Engineer: The target is a bacterial DUF86 domain-containing protein: MTTAPKVWARLEFLVRVVRKECRHLLTTNARLFDGGLDLEQLRRLEETPDTAERVEAFVGRFGRLQDTVGDKLLPLLLALLGEKAGSAIDNLDLAERLGWIESTEDWMTMRNLRNQMVHEYVEDMQIFHEALWSGHRFVSRLTGSAENMLNEIERRNAER

The starting design is a 64-residue minibinder: MTEAQREKLAAMIAEALEIYGYVRRQANGELTEEERNSPVHLDDSDAAELIREIIEFLIEVANQ

Folding the sequences together gives this model.
Amino acid sequence: MTTAPKVWARLEFLVRVVRKECRHLLTTNARLFDGGLDLEQLRRLEETPDTAERVEAFVGRFGRLQDTVGDKLLPLLLALLGEKAGSAIDNLDLAERLGWIESTEDWMTMRNLRNQMVHEYVEDMQIFHEALWSGHRFVSRLTGSAENMLNEIERRNAER
Amino acid sequence: MTEAQREKLAAMIAEALEIYGYVRRQANGELTEEERNSPVHLDDSDAAELIREIIEFLIEVANQ
Repeated sequence: MTTAPKVWARLEFLVRVVRKECRHLLTTNARLFDGGLDLEQLRRLEETPDTAERVEAFVGRFGRLQDTVGDKLLPLLLALLGEKAGSAIDNLDLAERLGWIESTEDWMTMRNLRNQMVHEYVEDMQIFHEALWSGHRFVSRLTGSAENMLNEIERRNAER
Repeated sequence: MTEAQREKLAAMIAEALEIYGYVRRQANGELTEEERNSPVHLDDSDAAELIREIIEFLIEVANQ
């Protein structure tokens, strides 16, 4: 095993980052969707900069949280538990078995939605609108997955 | 600024410098074999986030 003495420090840093990213996503999610978000609003974004900013924040914050959790937090947490490094899919499968995410399939759906929200922003407003609402419906699963991993870290930190 | 606040700031700066140093060595191909095999994955956004944390802390101190 490597003697990277900063593993716990890096993990504690990622905990702070993920908590902040969850708060920011949940705030934007509420601000963007609580009053409804229809297709006509999206077609008029140039005329409504406040809504445009909320849309951009939602898309960015959704993708950022998923990237931080999947690409940084999860591999490091698995390594802390002594698990062998694997492919991204292997890590997600193990996270599912450990109960941290609902399924690898849900995670890949969220990744596809994130990519769709980025790509379709300039291509097709109807598809973009559908992707935004689908992303909205996945927010609790994404933040719940993050919270499961944070709880695991917190529990182990208390046992140290 | 209290002594406790100075100590916290020093720790934040040390962490930011360490992460920035790691990211720079990674970009230059200068990581050791041990570091390359580590599960730790850091990038420029992590250093930027630590800078944001420092800025937020200083704003908090200024508002006391």

Where do they meet?

Analyst: At a mostly helical site, where the target's Phe13 lies among positively charged Arg10, Arg16, Lys20 and Lys72. The binder covers it mainly with its acidic third helix and the preceding loop. All structures and outcomes here are predictions, with no affinity measurements behind them.

Engineer: What does Glu49Gln do in the binder's third helix?

Analyst: Predicted affinity is lower than for the start. Glu49 lies against target Phe13 and forms a salt bridge with Lys20. The variant cannot be placed reliably, so the lost charge is only a likely cause.

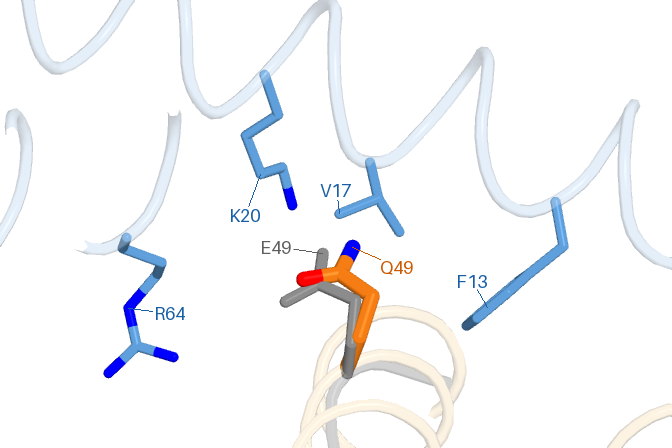
Glu49Gln, with the old side chain in gray, the new in orange, and target Phe13, Val17, Lys20 and Arg64 in blue. Throughout, dashed lines are the polar contacts of just the one model drawn; the description keeps to bonds found in a majority of the models.

Engineer: And Asp46Ile, a turn earlier?

Analyst: It scores below the start. Asp46 touches target Phe13 and pairs with Lys72. Isoleucine cannot make that salt bridge, though its own contacts are uncertain.

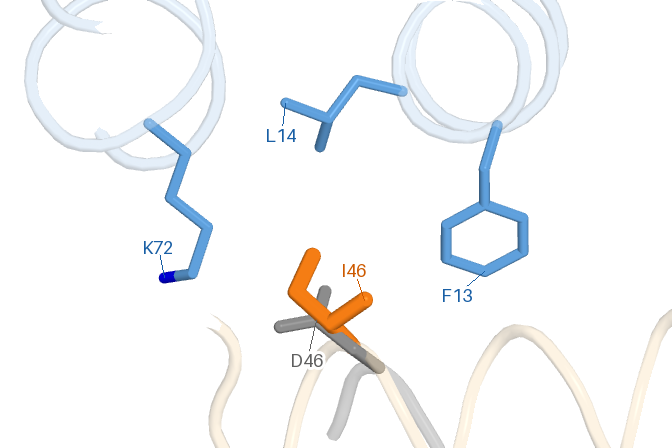
Asp46Ile with target Phe13, Leu14 and Lys72.

Engineer: What about Glu18Ile in the first helix?

Analyst: The modelled interface deteriorates. Glu18 only grazes target Lys6 and Arg10, and the variant has no dependable pose, so contacts explain little. Longer-range charge attraction may matter.

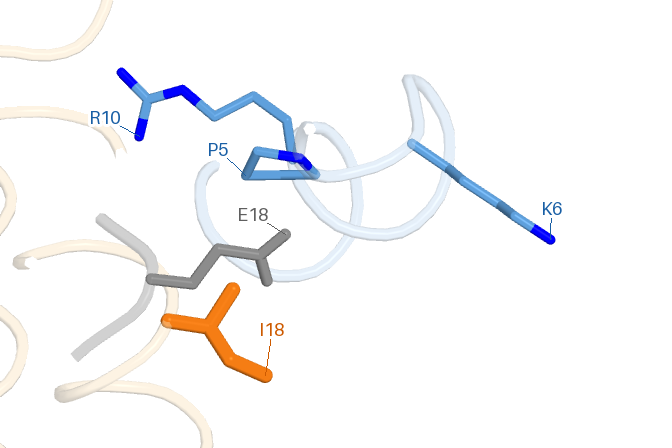
Glu18Ile with target Pro5, Lys6 and Arg10.

Engineer: Pro39Ile, in the loop?

Analyst: Predicted affinity drops. Pro39 rests on target Leu76 and Ala79. Proline restricts the backbone and may hold the loop in shape, but where isoleucine would sit is unclear.

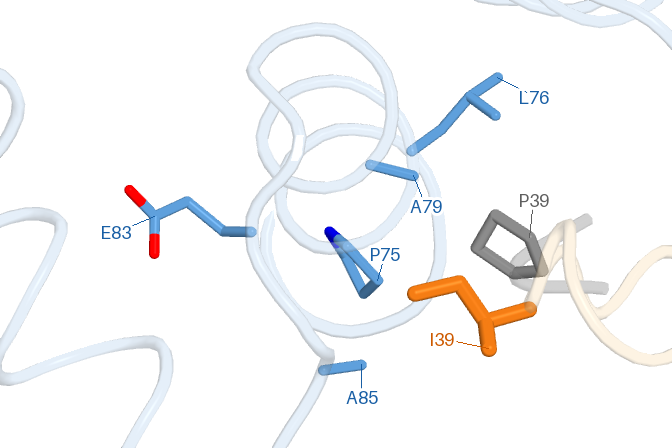
Pro39Ile with target Pro75, Leu76, Ala79, Glu83 and Ala85.

Engineer: How does Glu34Leu fare in the second helix?

Analyst: It scores below the start. Glu34 hydrogen-bonds to target Thr3, which a leucine side chain cannot do. Without a trustworthy pose, that explanation stays tentative.

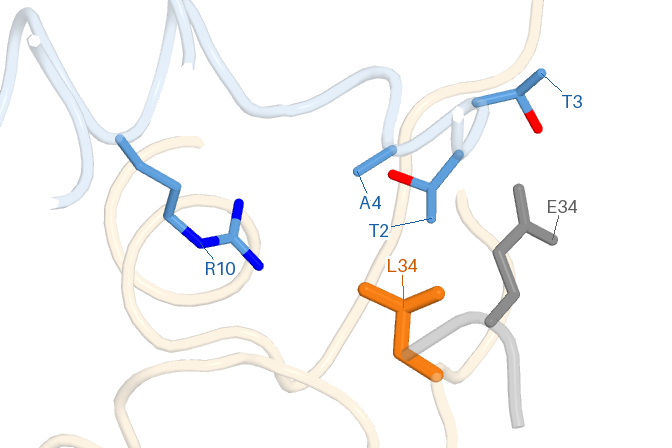
Glu34Leu laid onto the starting pose, with target Thr2, Thr3, Ala4 and Arg10.

Engineer: And Glu53Gln in the third helix?

Analyst: Predicted affinity is lower. Glu53 forms a salt bridge with target Arg16. The new arrangement is uncertain, but glutamine is similar in size, which points to the missing charge.

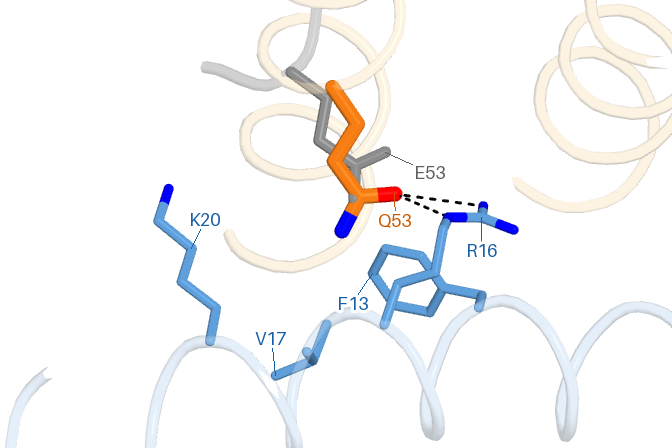
Glu53Gln with target Phe13, Arg16, Val17 and Lys20.

Engineer: What happens with Asp46Leu?

Analyst: The modelled interface deteriorates, so the start remains the current lead. Like isoleucine, leucine yields no convincing pose, suggesting that hydrophobic bulk near target Phe13 cannot replace the charge pairing with Lys72.

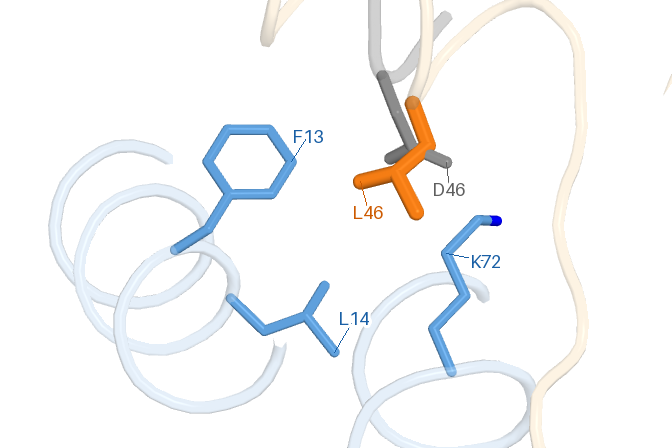
Asp46Leu with target Phe13, Leu14 and Lys72.

Engineer: And Glu49Phe?

Analyst: Predicted affinity is higher, and this becomes the current lead. The salt bridge to target Lys20 goes, but the ring keeps contact with Phe13 and also lies against Val17 and Lys20. Broader nonpolar packing probably outweighs the lost charge.

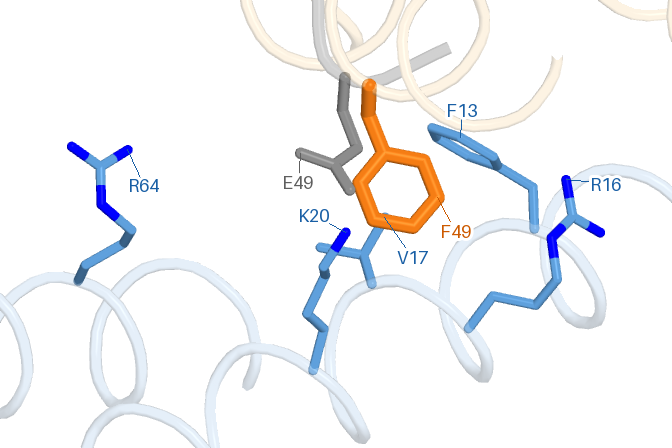
Glu49Phe with target Phe13, Arg16, Val17, Lys20 and Arg64.

Engineer: What does Leu50Trp do next door?

Analyst: It scores far below the current lead. Leu50 sits against target Phe13, and the much larger tryptophan may not fit, although no reliable pose confirms a clash.

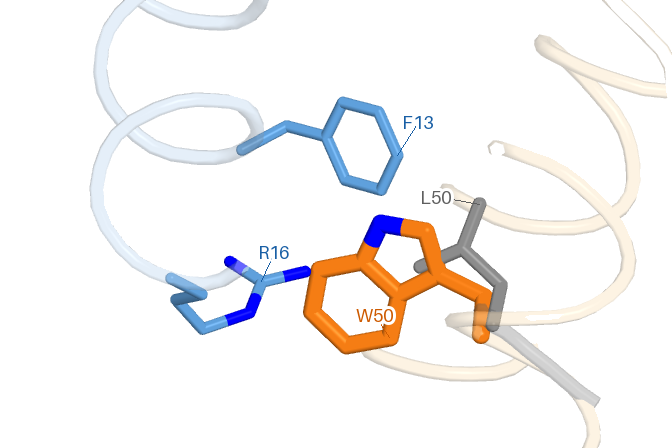
Leu50Trp laid onto the earlier design's pose, with target Phe13 and Arg16.

Engineer: How about Glu34Val?

Analyst: Predicted affinity is far lower. In the current lead, Glu34 merely brushes target Met1 and Thr3, and the variant's placement is unresolved, so contacts don't explain the drop. Leucine also lost ground here, hinting at a preference for a polar or acidic residue.

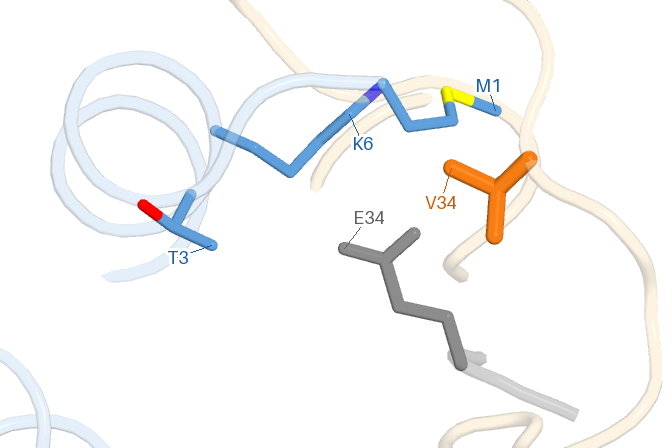
Glu34Val laid onto the earlier design's pose, with target Met1, Thr3 and Lys6.

Engineer: And Leu42Tyr in the loop?

Analyst: The modelled interface improves greatly, making Leu42Tyr+Glu49Phe the current lead. Leucine touches target Arg10 and Phe13, and tyrosine only Arg10, but the pose shifts. Binder Val40 now reaches target Val7, while target Arg10 gains a hydrogen bond with the binder's His41 backbone and a salt bridge with its Asp46. Binder Glu18 loses a salt bridge to that arginine, and binder Pro39 leaves target Leu76. The gain plausibly comes from this reorganization around Arg10.

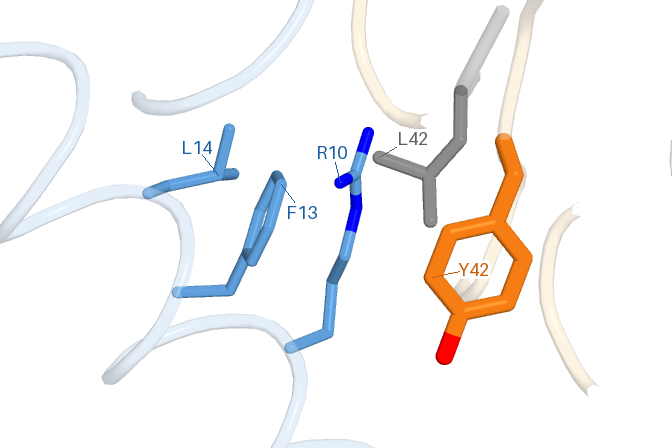
Leu42Tyr with target Arg10, Phe13 and Leu14.

Engineer: What about Phe49Gln?

Analyst: It scores below the current lead. Phe49 now spans target Phe13, Arg16, Val17 and Lys20, whereas glutamine reaches only Phe13 and Val17. A new salt bridge between binder Glu18 and target Lys6 apparently cannot compensate.

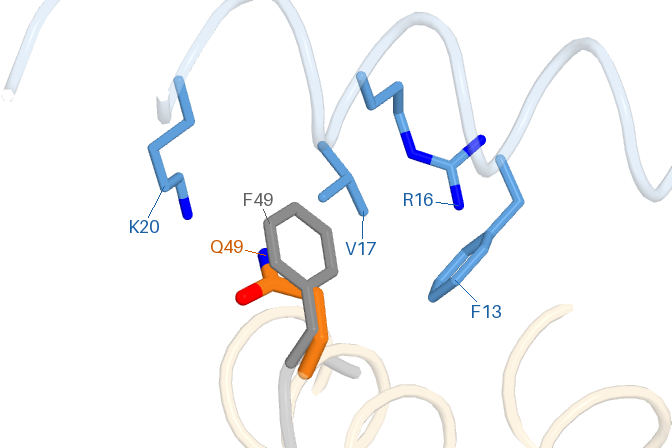
Phe49Gln with target Phe13, Arg16, Val17 and Lys20.

Engineer: His41Gln, in the loop?

Analyst: Predicted affinity is essentially unchanged, and His41 stays. Both residues hydrogen-bond to target Arg10 through the backbone, which probably explains why the swap matters little.

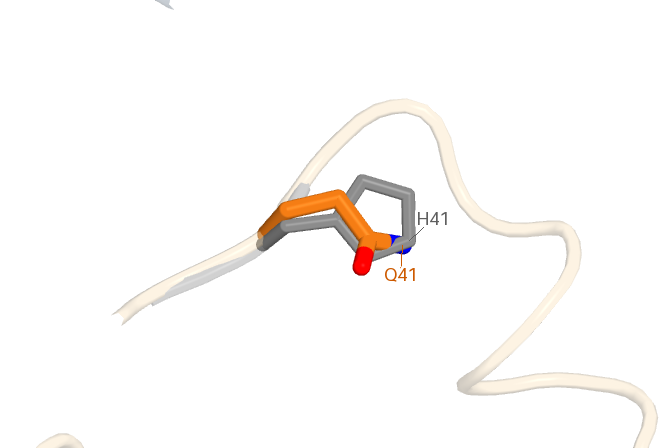
His41Gln, with no target residue close enough to be drawn.

Engineer: And Glu56Asp in the third helix?

Analyst: It scores about level with the current lead, which keeps Glu56. The shorter aspartate gives up the salt bridge to target Lys20 and scarcely reaches it, while binder Glu34 gains contact with target Met1. Either that bridge contributes little or the changes offset each other.

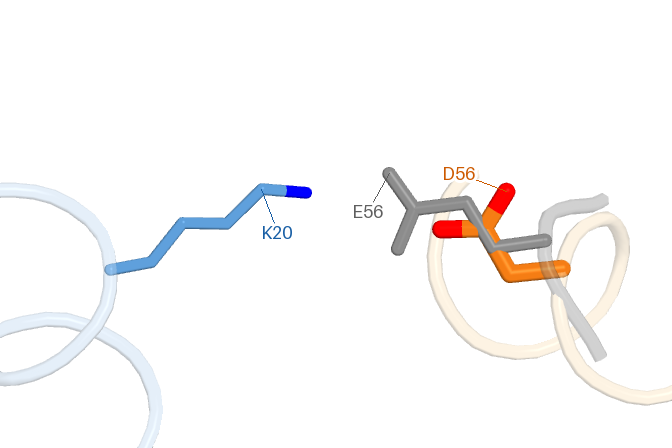
Glu56Asp with target Lys20.

Engineer: What does Leu50Phe do?

Analyst: The modelled interface deteriorates. Both side chains touch target Phe13, but binder Phe49 loses its contact with target Arg16. The added bulk may disturb the neighboring packing.

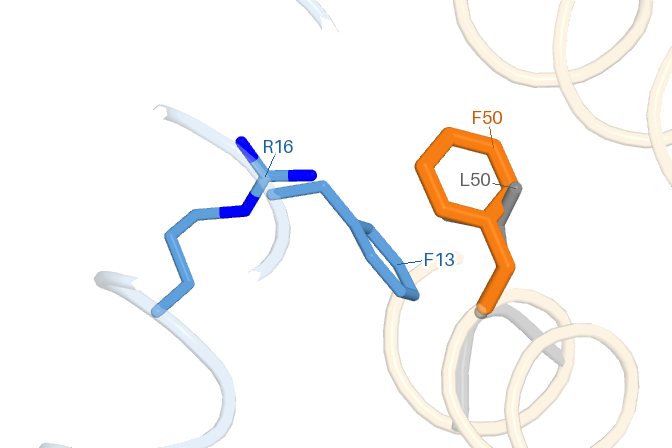
Leu50Phe with target Phe13 and Arg16.

Engineer: And Leu50Ala?

Analyst: Predicted affinity is far higher, and the mutation joins the current lead. Alanine still touches target Phe13, and binder Glu15 now meets that ring too. A small side chain probably lets the helices settle around it, consistent with the losses for phenylalanine and tryptophan.

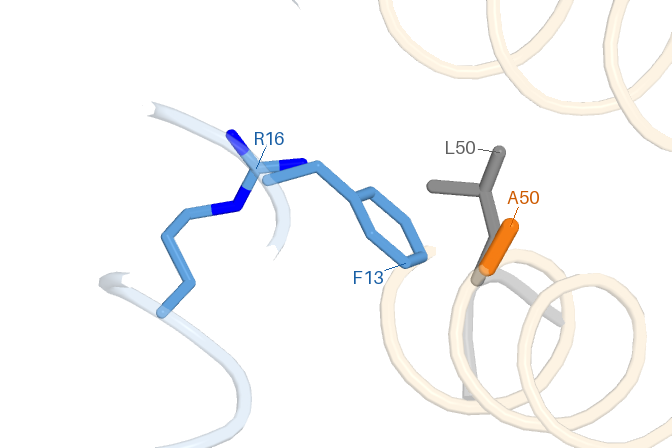
Leu50Ala with target Phe13 and Arg16.

Engineer: How does Phe49Asn fare?

Analyst: It scores below the current lead, so Phe49 stays. Asparagine keeps contact with target Val17 but loses Phe13, Arg16 and Lys20. Binder Glu34 gains packing and a hydrogen bond to the backbone at target Met1, apparently too little to replace the ring.

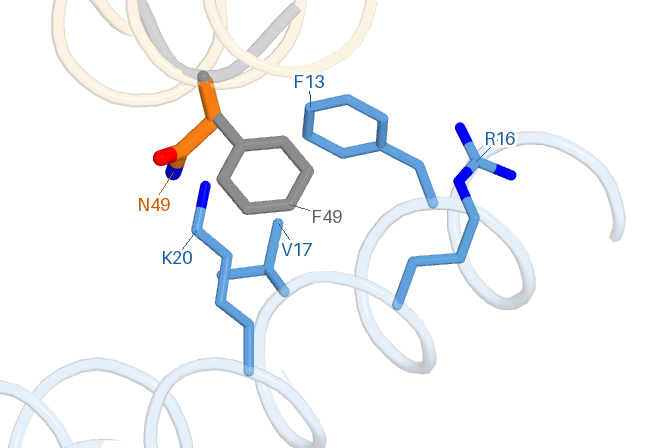
Phe49Asn with target Phe13, Arg16, Val17 and Lys20.

Engineer: Which design ranks highest overall?

Analyst: Leu42Tyr+Glu49Phe+Leu50Ala, which scores far above the start and has a confidently predicted interface: MTEAQREKLAAMIAEALEIYGYVRRQANGELTEEERNSPVHYDDSDAAFAIREIIEFLIEVANQ

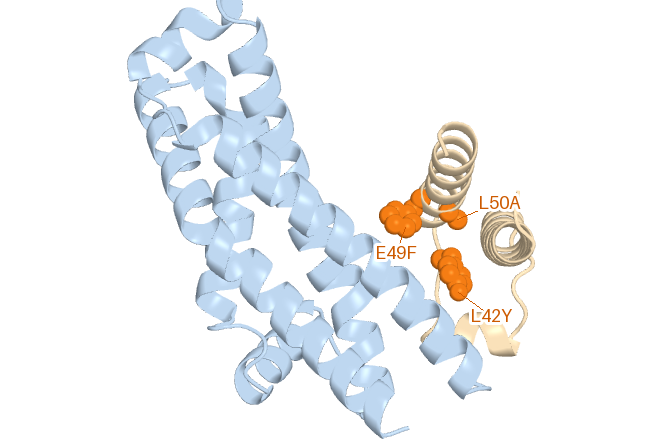
The final complex, with the target pale blue, the binder pale orange and the side chains that differ from the start as orange spheres.

Engineer: So what does this target want from a binder?

Analyst: The predictions favor close packing around target Phe13, with a large nonpolar ring at binder position 49 and a small residue at 50. The binder's Glu15 and Ile19 add to that packing. In the loop, they favor Pro39, which rests on target Leu76 and Ala79 in the final model, and Tyr42, which joins Val40 and the His41 backbone around target Arg10.

They also favor acids facing the surrounding positive charges, especially binder Asp46 against target Arg10 and Lys72, and binder Glu53 against target Arg16. Glutamine at binder position 41 and aspartate at 56 appear tolerated. The predictions argue against bulk at 50, neutral amides at 49, removing the charge at 46 or 53, and hydrophobic replacements for the binder's peripheral Glu18 and Glu34.